# A nanobody against a thiamine-binding protein domain-containing protein

The surface that this nanobody covered on its target, a thiamine-binding protein domain-containing protein, ran along a helix, through the following loop and into a strand. It also took in a second strand-and-loop segment and the N-terminus.

Target sequence: MPSFRATIQITGLRPGHAPEEVMDMAVAAVGASHVVEANQLDIVAGIPRITVRFMVVASEYDAENQFARNAAVSMAHGVNMVATTGALRTFRRSAGKWLTV

Starting nanobody: QVQLAESGGGLVQAGGSLRLSCAASGRTSSLLQMGWFRQAPGKERDFVAGIIRSSGTTYYADSVKGRFTITRDNYKNTLYLQMDSLKPEDTAVYYCKGLYVYRSTGRHEFVWGQGTLVTVSS

The predicted pose of the binder on its target:
């Protein structure tokens, strides 16, 4: 089964929301359709970034990548309900490396 | 809240079979997905198999695909892992995992069982 990572930069919180809600929205959005393997928060160049690692059901290579991009978009939609966001990126695990898809 | 309890582990010869069970209790309708992870001595916990509650879609690690089968009995709220053609490298503690989402807040929680040991001797 192919494994993917979706990352999203967090640029602020919407009024009335707590920081922990951001990860909750991200994990719930992806986890509704895909097995979630892991999640983390880090700071990259001073900007908070949320990462969710997930699997896609094996099928055709390009279809797998598209399912992963759709999951990343769903994650962004969920996160945007509680936060303002920056760059959204999707990566595929391949031969021990993360490739942009 | 939800609790997970694994059973069915044991000692088996290579080429043999085992069936693991994970009984879920509590607010089980709030589990978005369930699955099996395993941890061999000195290694990180690895994904084995999973199932999405809403669609019934199943997921398998490449190392177990074709040998292991995950199923869920929604009536009994029990997750099963049928393990066939077992190999010594399948030796690990097997954990049941659930992704729980609180309906009122949308918050998530990963819930783990206590684990069941599977030993495959050559």

All structures and binding outcomes here were computed, not measured. Numbering is sequential along each chain and follows no antibody scheme.

At the start, the binder's CDR1 and CDR2 met the target around Ser33 to Val36, while CDR3 lay along the helix. Each step mutated the baseline, meaning the best design up to that point.

## The target loop and its flanks

In step 1, binding with Ser54 to Thr and Tyr59 to Glu, both in CDR2, was predicted to worsen sharply. Tyr59 had rested against target Met1, Val35, Met55, Val56 and Val57, with hydrogen bonds to His34 and the Ser33 backbone. Ser54 had only grazed target Ala32. The variant could not be placed reliably, plausibly because a charge had replaced a ring on a greasy patch, though neither mutation was isolated.

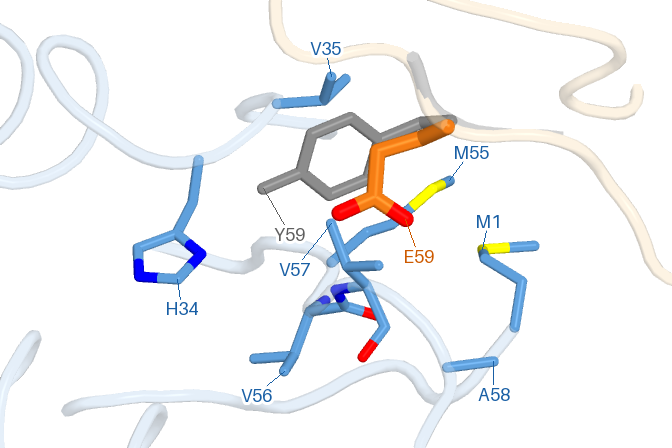
Tyr59 to Glu near target Met1, Val35 and Met55, with the old side chain gray, the new one orange and target residues blue. Only one of the repeated predictions is pictured each time, with dashes for its possible hydrogen bonds; the text follows the consensus of the predictions, so the two can differ.

Following Tyr59 to Ser and, in CDR3, His108 to Asn in step 2, the target was expected to be bound far worse than by the baseline. His108 had touched target Met23, Asp24 and Val27 and hydrogen-bonded to Asp24. Both replacements were smaller and no dependable pose emerged, so lost packing at either site could have been responsible.

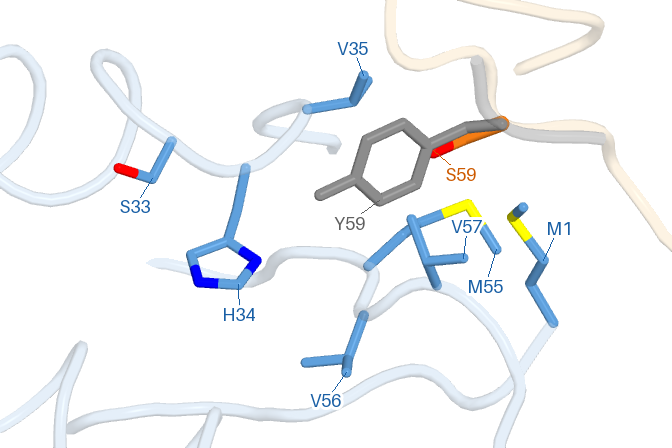
Tyr59 to Ser near target His34, Val35 and Met55.

Step 3, Thr58 to Val in CDR2 with Leu99 to Trp in CDR3, gave a large loss of predicted affinity. Thr58 had scarcely reached target Met1, whereas Leu99 had sat against Val27 and Gly31 of the target helix. The variant's placement was uncertain. Tryptophan may have been too bulky, but the pairing left that unproven.

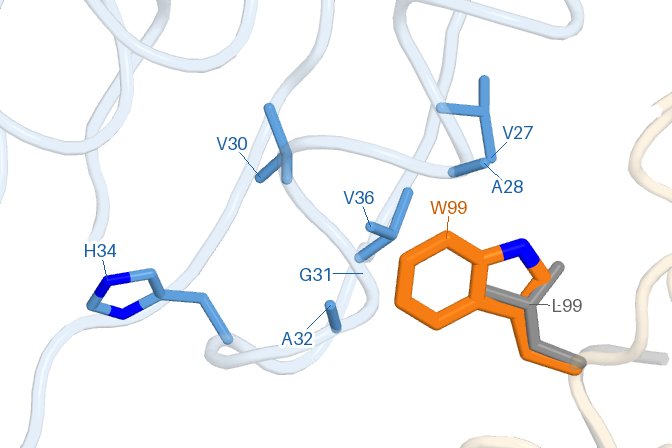
Leu99 to Trp, overlaid on the earlier pose, near target Val27 and Gly31.

For the binder carrying Ile52 to Asn in CDR2, step 4, modelled association was strongly disfavored relative to the baseline. Isoleucine had covered target Ser33, His34 and Val35, and asparagine yielded no trustworthy complex. A polar amide of similar size apparently could not replace that close nonpolar fit.

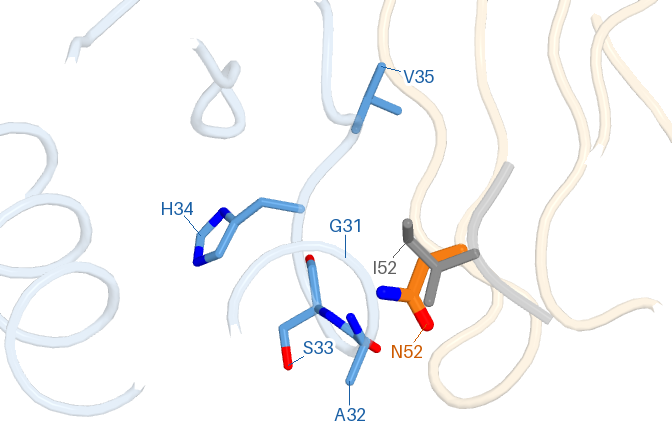
Ile52 to Asn, overlaid on the earlier pose, near target Ser33, His34 and Val35.

With Gln33 to Asn in CDR1, step 5, predicted affinity fell steeply. Glutamine had hydrogen-bonded to the target backbone at Gly31, His34 and Val36 and leaned on Val35. Asparagine, which gave no reliable pose, kept the amide but was one carbon shorter, suggesting that reach mattered.

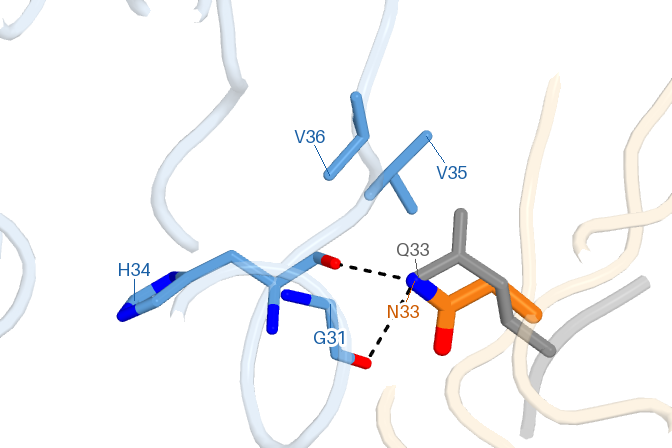
Gln33 to Asn near target Gly31, His34, Val35 and Val36.

In step 6, computed binding with Leu32 to Val in CDR1 and Tyr59 to Ile worsened greatly. Leu32 had only brushed target Ala28, Gly31 and Ala32, so suspicion fell on the loss of tyrosine's broad ring and hydroxyl. With two mutations and no convincing pose, that remained an inference.

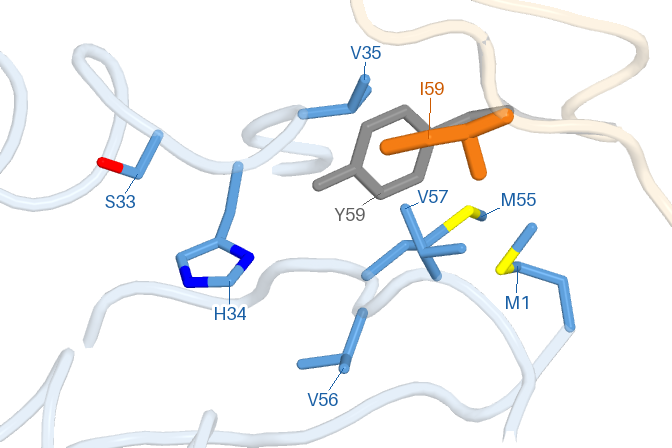
Tyr59 to Ile near target Met1, His34, Val35 and Met55.

## The helix and the patch by the N-terminus

Following Gly106 to Phe in CDR3, step 7, the target was predicted to be bound better than by the baseline. Glycine had made glancing contact with target Asp24 and Ala28, while phenylalanine settled against Met25. An aromatic ring against methionine probably buried additional nonpolar surface. This variant became the baseline.

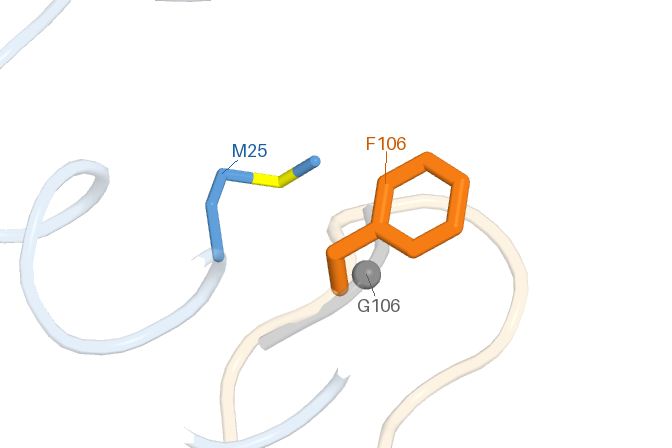
Gly106 to Phe beside target Met25.

Step 8, Thr58 to Lys, left predicted affinity at about parity. Both side chains only skimmed target Met1, consistent with a peripheral position that had room for a long, charged residue. The mutation was not kept.

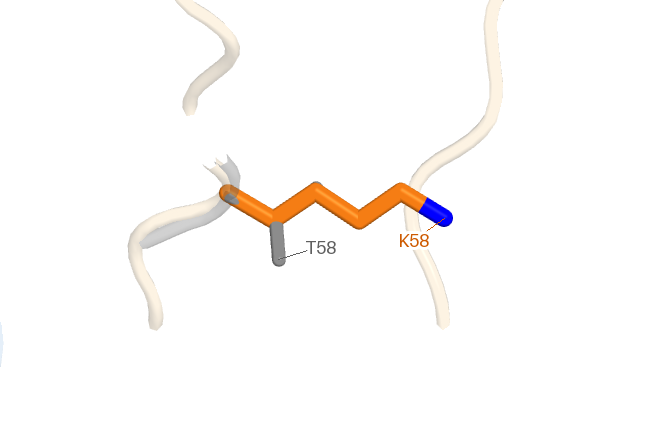
Thr58 to Lys, with no target residue close enough to draw.

For the binder carrying Tyr59 to Asn, step 9, predicted association was disfavored relative to the baseline. Asparagine still touched target Met1, Val35 and Met55, but lost Val56, Val57 and the hydrogen bonds to Ser33 and His34. Tyrosine's length and hydroxyl seemed to let it bridge the two target segments.

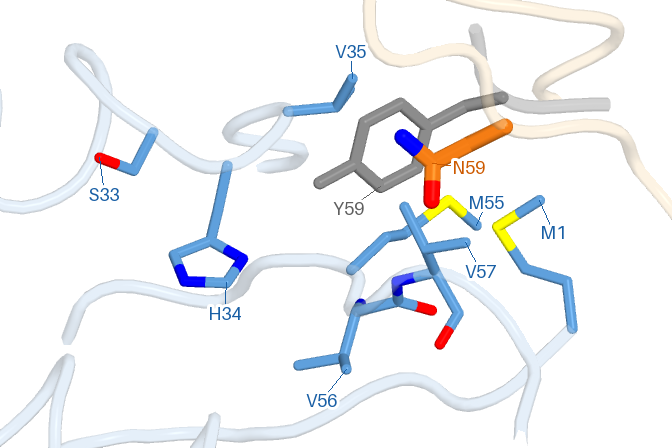
Tyr59 to Asn near target Ser33, His34, Val56 and Val57.

With Leu99 to Phe in step 10, modelled affinity fell sharply. Leucine had contacted target Val27, and the variant had no credible placement. Together with the earlier tryptophan variant, this suggested a space too tight for aromatic rings.

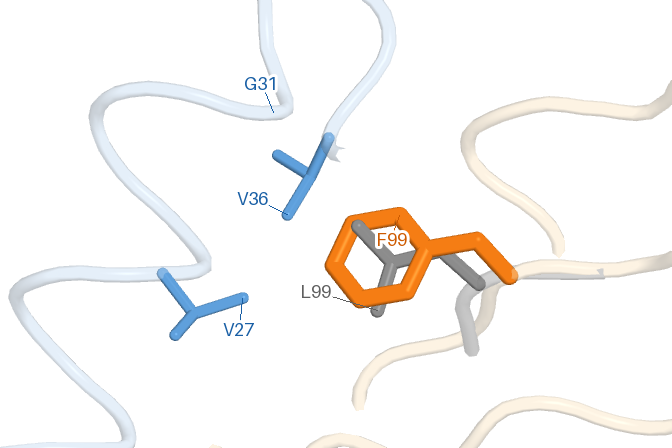
Leu99 to Phe near target Val27, Gly31 and Val36.

## Where the helix meets the loop

In step 11, binding with Leu32 to Tyr and Gln33 to Pro was predicted to worsen severely. In this baseline, Leu32 lay against target Ala28 and Gly31, and Gln33 still bonded to the target backbone. The complex became uncertain. Proline could not supply glutamine's hydrogen bonds, although the larger tyrosine may also have interfered.

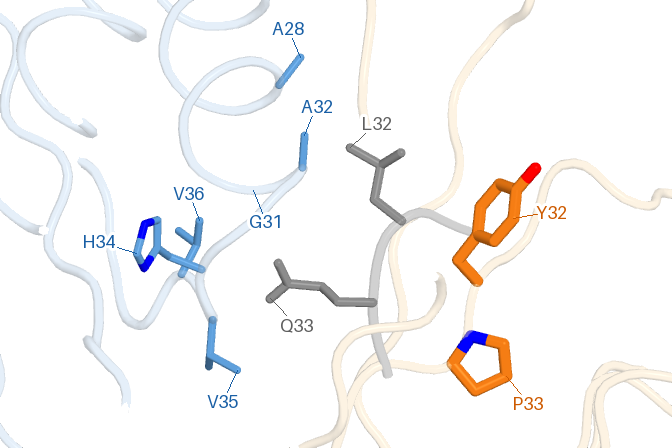
Leu32 to Tyr and Gln33 to Pro, overlaid on the earlier pose, near target Ala28, Gly31 and Val35.

Following Thr58 to Ile and, in CDR3, Val101 to Leu in step 12, the target was expected to be bound worse than by the baseline. Binder residue 58 still grazed target Met1, and residue 101 still rested on target Ala28. The contacts did not explain the decline.

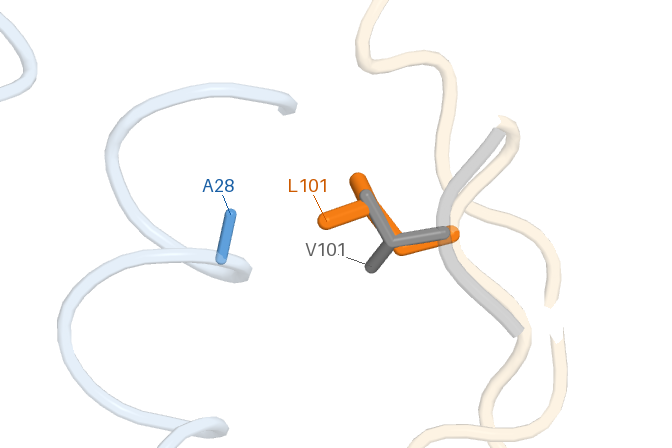
Val101 to Leu beside target Ala28.

Step 13, Leu32 to Asn with Ile52 to His, brought a large loss of computed affinity. Polar side chains replaced nonpolar ones that had covered target Ala28, Gly31 and Ser33 to Val35, and no reliable pose remained. Step 4 made binder position 52 a likely contributor, without clearing position 32.

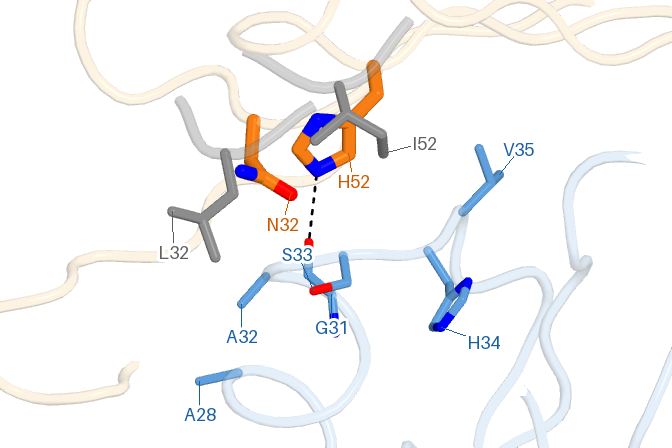
Ile52 to His and Leu32 to Asn near target Ala28, Gly31 and His34.

For the binder carrying Ile52 to Phe and, in CDR3, Phe110 to Tyr, step 14, predicted association was heavily disfavored. Phe110 had lain against target Val36, and the variant could not be positioned with confidence. A ring at binder position 52 might have crowded the target loop, or the added hydroxyl at 110 might have suited its nonpolar surroundings poorly.

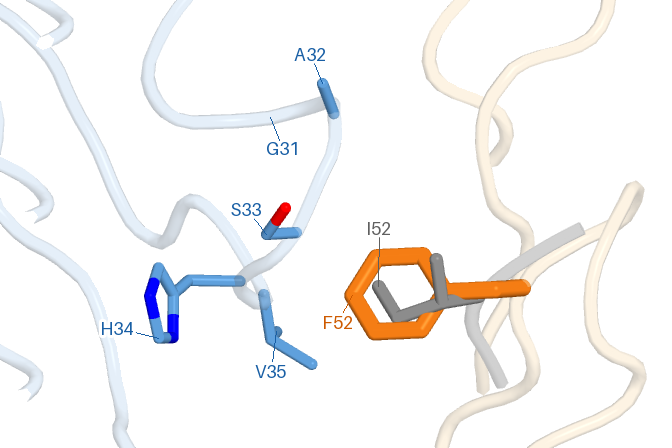
Ile52 to Phe near target Ser33, His34 and Val35.

With Leu32 to Gly in step 15, predicted affinity fell. Leucine's contacts with target Ala28 and Gly31 disappeared, and glycine made no lasting ones. Lost packing, perhaps with a more flexible CDR1, was the likely cost.

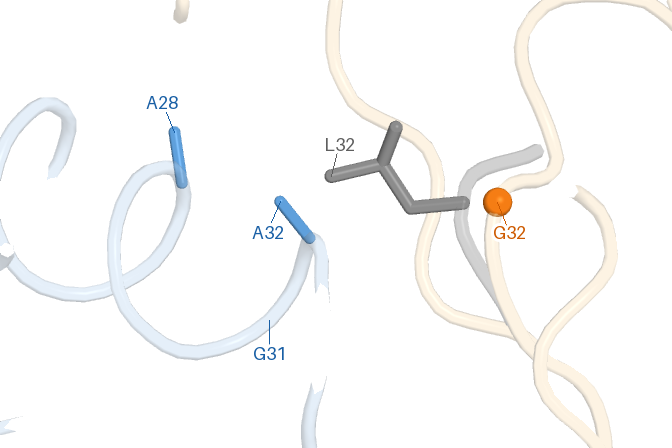
Leu32 to Gly near target Ala28, Gly31 and Ala32.

In step 16, modelled binding with Leu32 to Ile and Thr58 to Lys improved. Isoleucine kept the contact with target Gly31 but not Ala28, and lysine hardly touched target Met1. Because Lys58 alone had been neutral on this baseline, the gain probably depended on Ile32, though the contacts did not show why. Both mutations were carried forward.

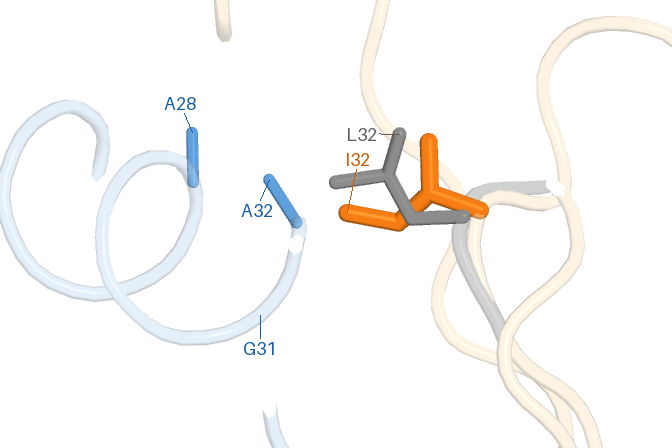
Leu32 to Ile near target Ala28, Gly31 and Ala32.

## Around target Asp24 and Val36

Following Tyr102 to Asp and Arg107 to Gln, both in CDR3, in step 17, the target was predicted to be bound better than by the baseline. Binder residue 102 had no persistent target contact before or after. Gln107 only brushed target Asp24, where arginine had packed, and framework Phe47 lost its contact with target Val35. These changes did not account for the gain, and neither mutation could be credited alone. Both entered the baseline.

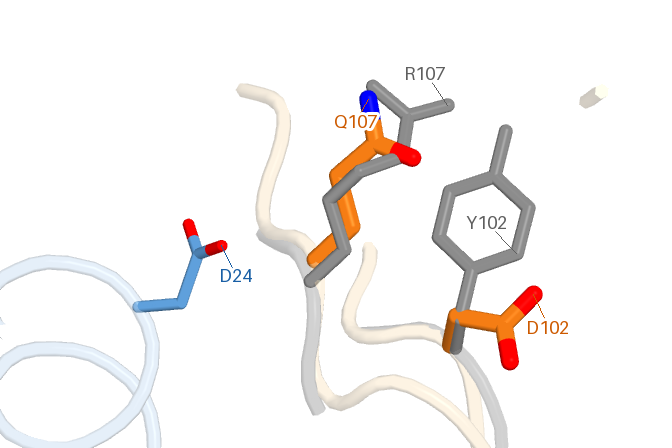
Arg107 to Gln and Tyr102 to Asp, with target Asp24.

Step 18, Phe110 to Met, produced a large loss of predicted affinity. Methionine touched target Glu37 and Ala38 instead of Val36, while target Val35 lost binder Ile52 and regained binder Phe47. The rigid ring may have helped seat the target loop in a way that a flexible chain could not.

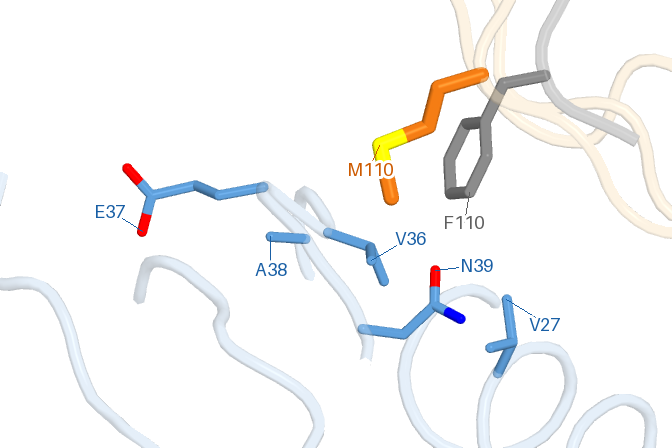
Phe110 to Met near target Val36, Glu37 and Ala38.

With Ile52 to Val and Phe110 to Ile in step 19, computed affinity fell far below the baseline. The original residues had covered target Ser33 to Val36, and the smaller pair gave no dependable pose. Staying nonpolar was apparently not enough at one or both positions.

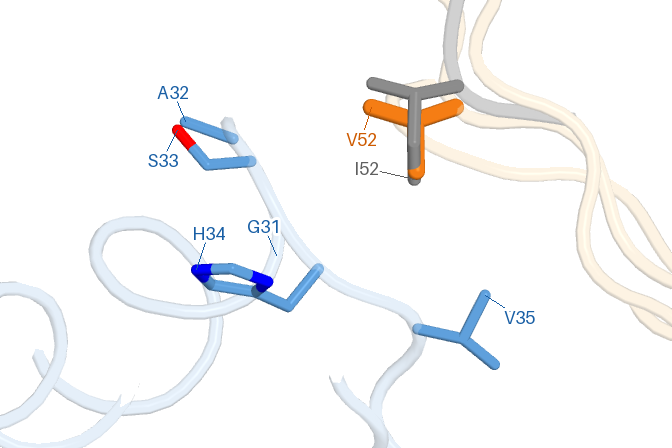
Ile52 to Val near target Ser33, His34 and Val35.

## The whole interface

The best design came from step 17 and carried Leu32 to Ile, Thr58 to Lys, Tyr102 to Asp, Gly106 to Phe and Arg107 to Gln. It was predicted to bind far better than the starting nanobody, with a confidently modelled interface.

Final nanobody: QVQLAESGGGLVQAGGSLRLSCAASGRTSSLIQMGWFRQAPGKERDFVAGIIRSSGTKYYADSVKGRFTITRDNYKNTLYLQMDSLKPEDTAVYYCKGLYVDRSTFQHEFVWGQGTLVTVSS

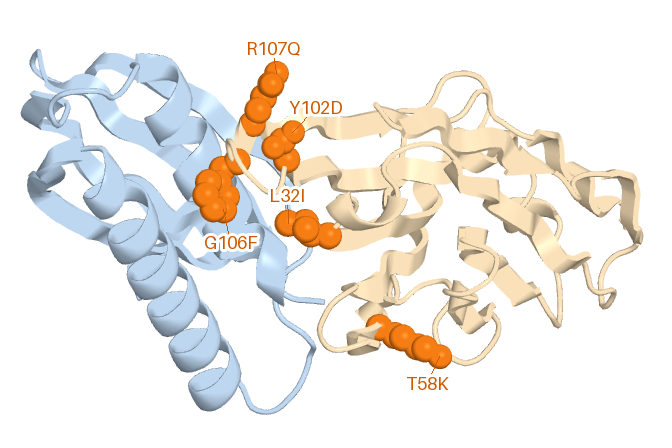
The final complex, with the target pale blue, the binder pale orange and side chains that differ from the start as orange spheres.

The predictions favored a binder that fitted closely around the target loop. Glutamine at binder position 33 reached the target backbone, isoleucine at 52 covered target Ser33 to Val35, tyrosine at 59 combined broad packing with hydrogen bonds, and phenylalanine at 110 met target Val36.

Along the helix, they favored leucine at binder position 99, an aliphatic residue such as isoleucine at 32, and phenylalanine at 106 against target Met25. Binder His108 kept its hydrogen bond to target Asp24 but was never tested alone. Lysine was tolerated at binder position 58, and Asp102 and Gln107 were favored as a pair.

The changes to avoid, by these predictions, were shortening binder residues 33 or 59, making 52 polar, putting a ring at 99, removing the ring at 110 and stripping the side chain from 32.